Mutating a minibinder against an EAL domain-containing protein

The target was an EAL domain-containing protein from Chromobacteriaceae.

Target sequence: MHYQPQLDCRSGRVIGAEALMRWNSSALGRWVSPADFIPLAERDGFIVELGDWSMAHVMRTLRAWQDAGCLPAGFKMAINLSARQLTPALPARVACLLGETGIAPSLIELEITESYFSPDMAAMADIARQLRRLGLRLAIDDFGTGYSILAHLRHIPANTVKIDRGLTRKVLSVARDHIIMRNLIRMIRDLGMQSVCEGVETAEELAALREMGADAWQGFLSTPAVSAEEFIGFLALAPLKRAG

Starting binder: MSRRMRRERDVMRRELEAMAARLDEALRAGTLSPDAALLFTLKVDFLKAKFDDVNEELTRYQQRFIRAQ

The predicted pose of the binder on its target:
Amino acid sequence: MHYQPQLDCRSGRVIGAEALMRWNSSALGRWVSPADFIPLAERDGFIVELGDWSMAHVMRTLRAWQDAGCLPAGFKMAINLSARQLTPALPARVACLLGETGIAPSLIELEITESYFSPDMAAMADIARQLRRLGLRLAIDDFGTGYSILAHLRHIPANTVKIDRGLTRKVLSVARDHIIMRNLIRMIRDLGMQSVCEGVETAEELAALREMGADAWQGFLSTPAVSAEEFIGFLALAPLKRAG
Amino acid sequence: MSRRMRRERDVMRRELEAMAARLDEALRAGTLSPDAALLFTLKVDFLKAKFDDVNEELTRYQQRFIRAQ
């Protein structure tokens, strides 16, 4: 697992991270891209077992970081879910992991990743409500990936909307995308949710998103996803940014 | 607790060894498509990761016991 920091647009402080699957295969002697292995795992159904292990691993890592005193106030860890994992059994499994690790549920933000079209939005919304009752945060991660975010915003009790890098990349160069982004950020705020802009690579992109009122960002402008050890090193350096 | 964890480790080790052998045989035979080979390799590496987690837990448990002495 690697971790990419999420930063507050106004203060520049680290407010969280996204946990991202990374596979360094000893048998192949190389790193294997998530773009190669995640779709295979999803088609096979192995993503359910892999995703459960990943979630447990991240939660144990968070416990270790909490015990070491490394986490800033208000920190959250974003963990991606496959649609195959979003089942009626999931809330009980998450509750079990929270009990085993002893971490506060508010440290966890589960991201609903749109790898598939959901056949039953009402069932998804019910599962999402159960997860929220455990005290977790929820994020919708989908704008710019081909599915309507409005359906998710209307039915899923989410705290956060993550705006895909496809739209971020065009915010300076395509006038239509600039207008869409500005109005999307406003809508997210008016609904009482937080926006997180993905794929921010330049200071100019960040400045434009800040002017639009985006709440948080992640991208190569700060750092790519890094190991747990490197992430802790990044947090230690961030005290200067926390003063801002 | 420690006895249960050791039993779990031993079961995992046997599973890992069996899966790795099956993967090696299938790769030598050339009977897998590239996607099937990648997925099988992922499952073997996944078992290795789980096995490492169990070993790491056993190490932490033993260290806590020593410190409590």

All structures and binding effects described here were predicted by computer, not measured.

The first mutant combined P34S, A37V and T41V. Against the parent sequence, meaning the best design so far, it ranked lower for predicted binding and was dropped. Binder positions 34 and 37 made no lasting target contact, and valine at 41 touched the target's W23 and L28 just as threonine had. The contacts did not explain the loss.

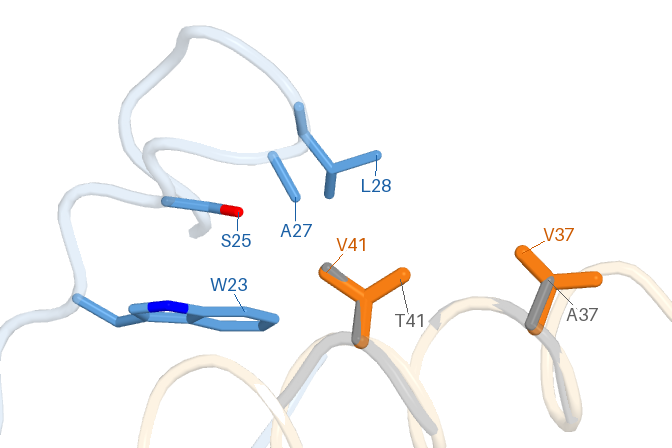
T41V and A37V with target W23, S25, A27 and L28, with old side chains gray, new ones orange and target residues blue. Throughout, dashed lines are the polar contacts of just the one model drawn; the text goes by what most predictions agree on, which may be fewer bonds.

Between the parent sequence and the L42K, D45M, D53H mutant, the better predicted binder was the parent by far. The binder's L42 had nestled against target W23, F37 and F46, while its D45 hydrogen-bonded to target W23 and S25, and its D53 to target W53. The mutant could not be placed reliably. A charge among aromatic rings and the removal of hydrogen-bonding aspartates were both plausible causes.

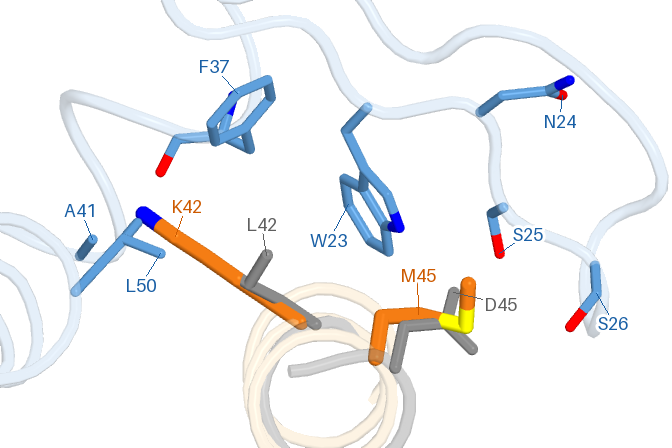
D45M and L42K overlaid on the parent's pose, with target W23, S25 and F37.

In modelled binding, the L39V, L42N, F46V mutant greatly underperformed the parent sequence. No convincing complex emerged. The binder's F46 had spanned target F46, E49, L50 and W53, probably too broad a surface for valine, and asparagine at 42 brought a polar amide to a greasy site.

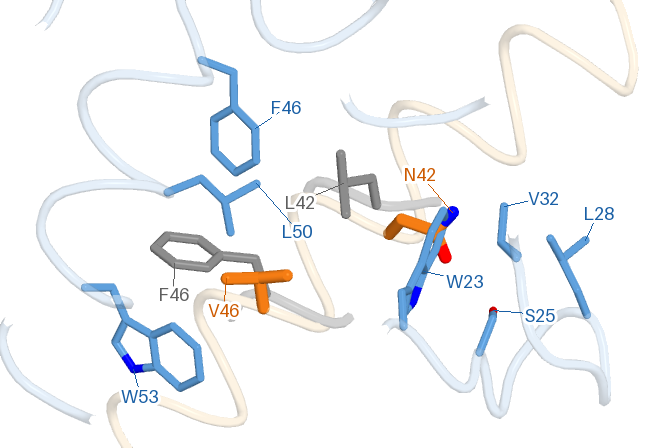
L42N and F46V overlaid on the parent's pose, with target W23, F46, L50 and W53.

The prediction for V11A, T41V and L47Y was that they strengthened binding, and this mutant became the parent sequence. Binder positions 11 and 47 had no stable target partner, and 41 kept its neighbors. Elsewhere, the binder gained a salt bridge from D35 to target R43 and contacts with target L40 and A27, while losing some packing. The benefit may have been indirect, and no single mutation could claim it.

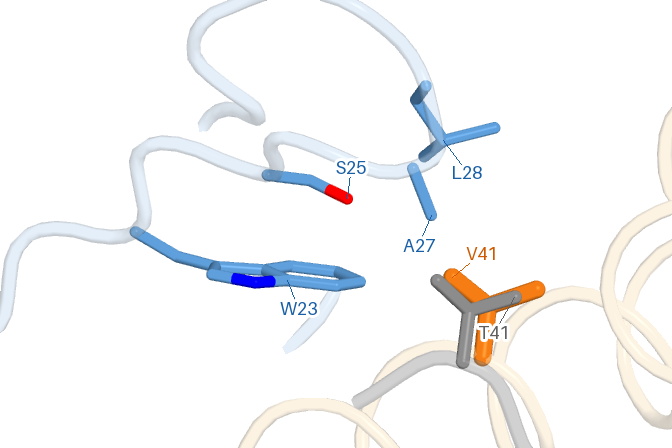
T41V with target W23, S25, A27 and L28.

Benchmarked against the new parent, the V41W, L42F, Q62F mutant ranked lower for predicted binding. The larger rings at 41 and 42 additionally reached target A27 and L50, respectively. However, the binder's D45 traded its hydrogen bond with target S25 for bonds to S26, and its I66 lost target L28. The extra bulk may have nudged the binder out of a better fit.

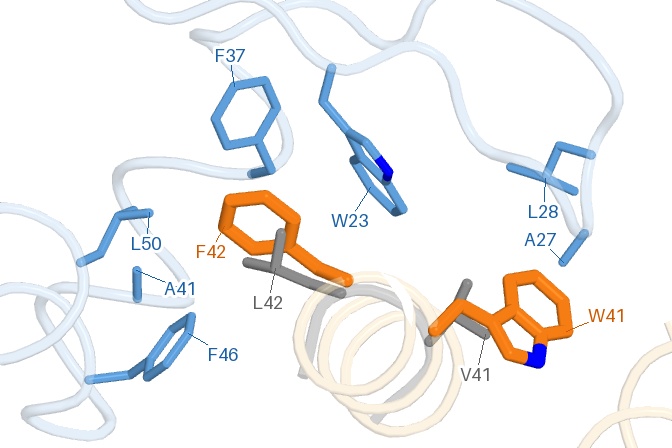
L42F and V41W with target W23, A27, L28, F37 and L50.

Of the parent sequence and the K50R mutant, the better predicted binder was the mutant, so it was carried forward. Both side chains lay against target W53. Arginine's flat guanidinium group can stack on tryptophan, but the unchanged contacts left the reason uncertain.

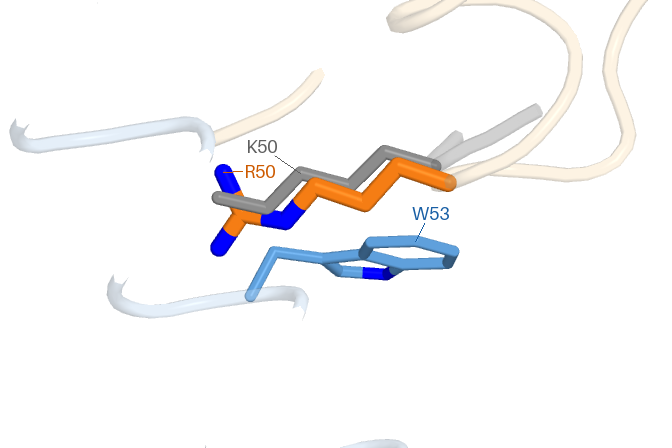
K50R with target W53.

The L38F, F46L, R50V mutant's computed binding fell far short of the parent's. Phenylalanine at 38 extended beyond target W23 and L40 to L28, V32, D36 and F37, while the smaller residues at 46 and 50 kept their partners. They may have covered target W53 less fully, or the new ring may have crowded its site.

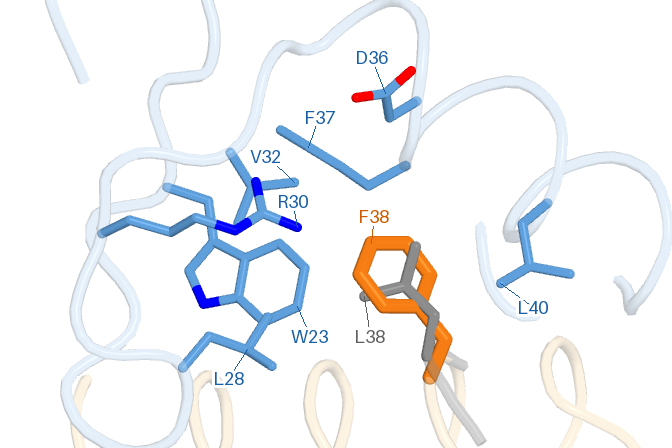
L38F with target W23, L28, V32, D36, F37 and L40.

Together, D35F, D45T and F46R were expected to weaken binding sharply. The mutant had no trustworthy bound position. It gave up the aspartates that had paired with target R43 and hydrogen-bonded to target W23 and S25, and it put a charge where phenylalanine had met target F46, L50 and W53. Any of these could have been costly.

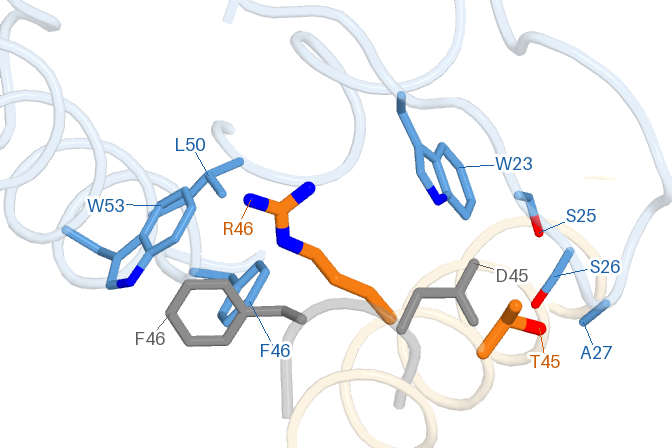
D45T and F46R overlaid on the parent's pose, with target W23, S25, L50 and W53.

Compared with the parent sequence, the L42Y, K43N, D45Y mutant ranked far lower for predicted binding. Its placement on the target was unresolved. Neutral asparagine could not reproduce the salt bridge from binder K43 to target D44, and the tyrosines may have been too bulky to share the space around target W23.

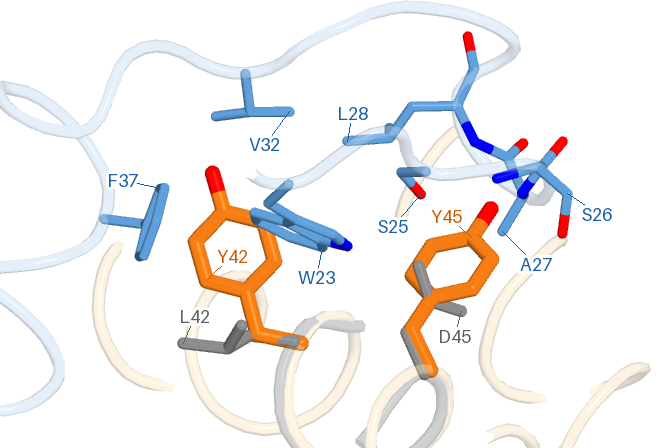
D45Y and L42Y overlaid on the parent's pose, with target W23, S25 and F37.

Between the parent sequence and the F40E, F46L, Q62M mutant, the predictions favored the parent. Binder position 40 stayed off the interface, and leucine at 46 still touched target F46, L50 and W53, adding E49. Despite gains elsewhere, binder position 62 lost target A27, and binder I66 lost target A27 and L28. Loosening the third helix from this target loop may have outweighed those gains.

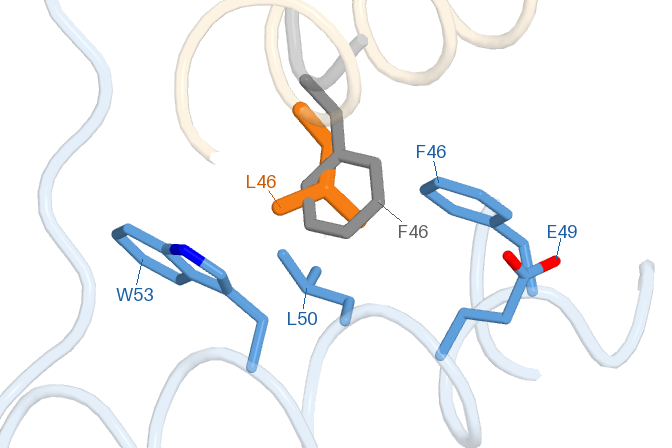
F46L with target F46, E49, L50 and W53.

The V41L, K48A, I66E mutant's modelled binding trailed the parent's by a wide margin. Leucine at 41 added target A27, and alanine at 48 gave up only a glancing contact with target S26. Glutamate at 66 merely grazed target A27, where isoleucine had rested on both A27 and L28, suggesting that a charge suited this nonpolar spot poorly. The binder's D45 again switched from target S25 to S26, and its R4 came near the like-charged target R93.

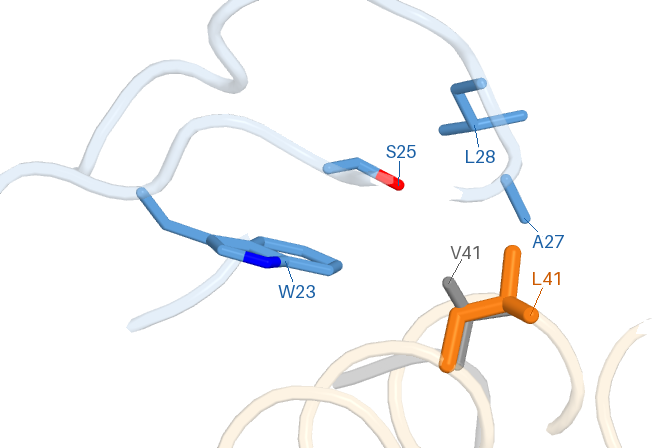
V41L with target W23, S25, A27 and L28.

M1R, L38I and R50K were predicted to weaken binding greatly. Position 1 stayed clear of the target, and 38 and 50 kept their partners, so the mutated sites explained little. The binder's Y47 gained a hydrogen bond to target E49, but its D45 lost the bond to target S25 and its I66 left target A27 and L28, again pointing to that loop.

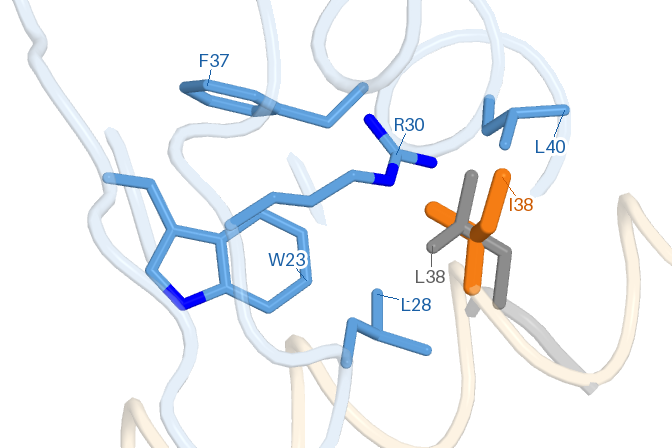
L38I with target W23, L28, F37 and L40.

Set against the parent sequence, the A18E, A37V, A49E mutant ranked higher for predicted binding and replaced it. Positions 18 and 37 remained out of steady contact, whereas glutamate at 49 reached target W53, which the parent's alanine had not. Its longer side chain may have covered more of the ring, though it was never tested alone.

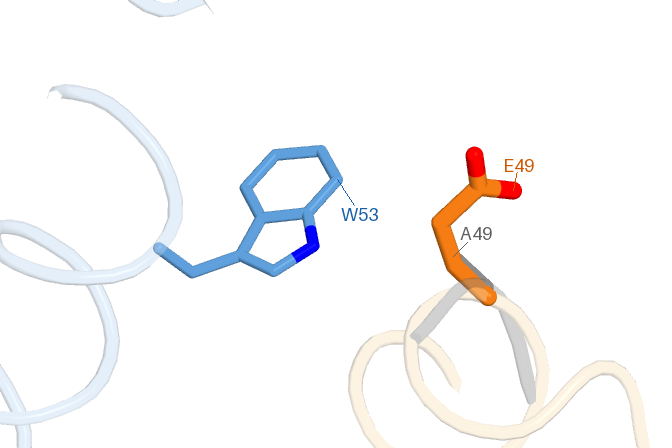
A49E with target W53.

Of the new parent and the D35N, L42P, F46I mutant, the parent was by far the better predicted binder. The mutant found no dependable binding position. Proline probably disrupted the second helix where leucine had met target W23, F37 and F46. The charge that paired with target R43 was gone too, as was the binder's ring at 46.

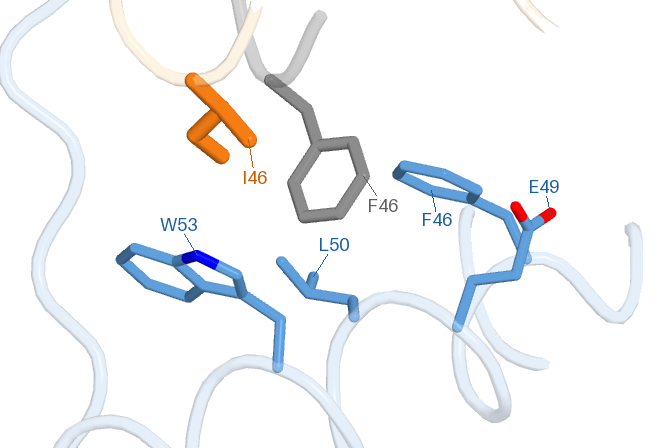
F46I overlaid on the parent's pose, with target F46, E49, L50 and W53.

The R50K mutant's computed binding roughly paralleled that of the parent sequence, which was retained. Lysine leaned on target W53 as arginine had, and binder F46 picked up target E49. Arginine's earlier advantage thus seemed to depend on context, perhaps mattering less once binder E49 also touched that tryptophan.

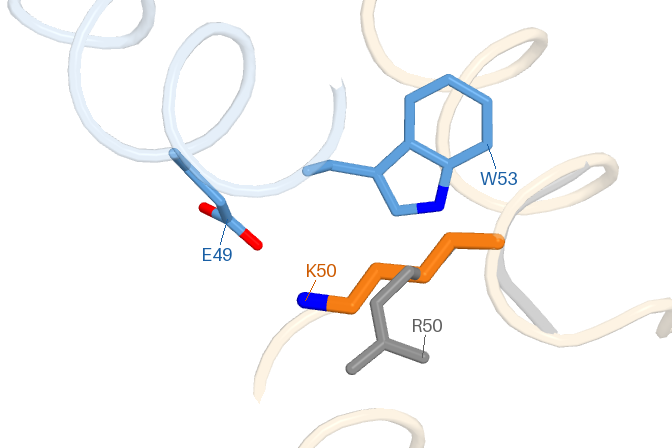
R50K with target E49 and W53.

The expectation for M12R, D45Y and I66V was weaker binding. Position 12 exchanged contact with target F46 for a salt bridge to target E49. Tyrosine at 45 still touched target W23 but lost the hydrogen bonds to it and S25, and valine at 66 held target L28 without A27. The binder's D35 and R50 also let go of target R43 and W53, respectively. The new salt bridge apparently could not repay these losses.

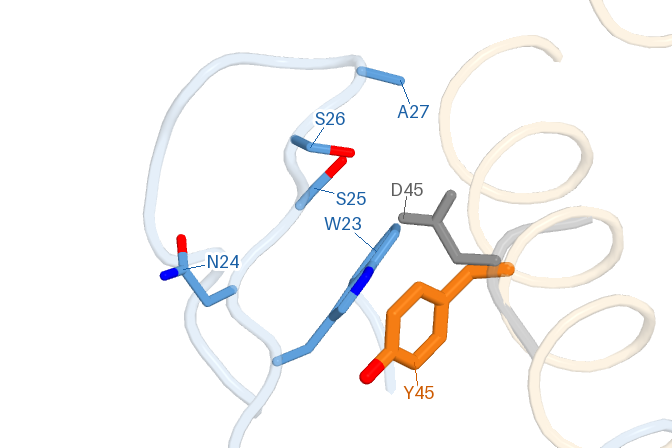
D45Y with target W23, S25, S26 and A27.

The best design overall carried V11A, A18E, A37V, T41V, L47Y, A49E and K50R. Its interface was modelled with confidence, and its predicted binding was far better than the starting binder's.

Final binder: MSRRMRRERDAMRRELEEMAARLDEALRAGTLSPDAVLLFVLKVDFYKERFDDVNEELTRYQQRFIRAQ

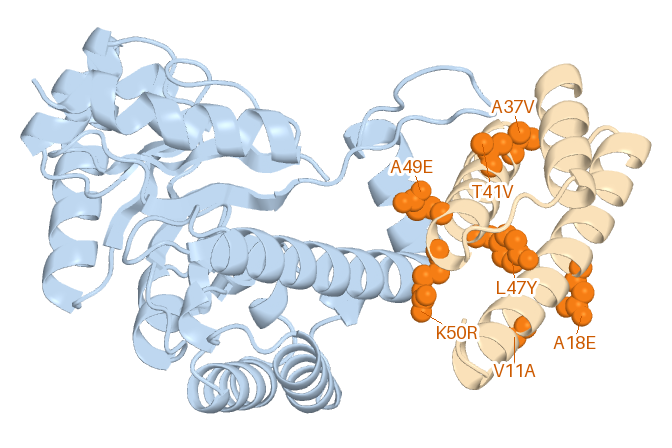
The final complex, with the target pale blue, the binder pale orange and side chains that differ from the start as orange spheres.

For this target, the predictions favored a helix laying nonpolar side chains across an aromatic surface. That meant leucine at binder position 38 and valine at 41 beside target W23, leucine at 42 against target W23, F37 and F46, and phenylalanine at 46 against target F46, L50 and W53. Around that core, they favored aspartate at 45 for hydrogen bonds to target W23 and S25, and aspartate at 35 and lysine at 43 for salt bridges to target R43 and D44. Long side chains at 49 and 50 flanked target W53, and isoleucine at 66 covered target A27 and L28.

The predictions disfavored polar, aromatic or proline replacements at binder position 42, smaller or charged residues at 46, loss of the aspartate at 45, and changes that pulled 66 off the target loop. These all came in combination with other mutations, so each warning is an inference, but added contacts repeatedly failed to make up for disturbing these anchors.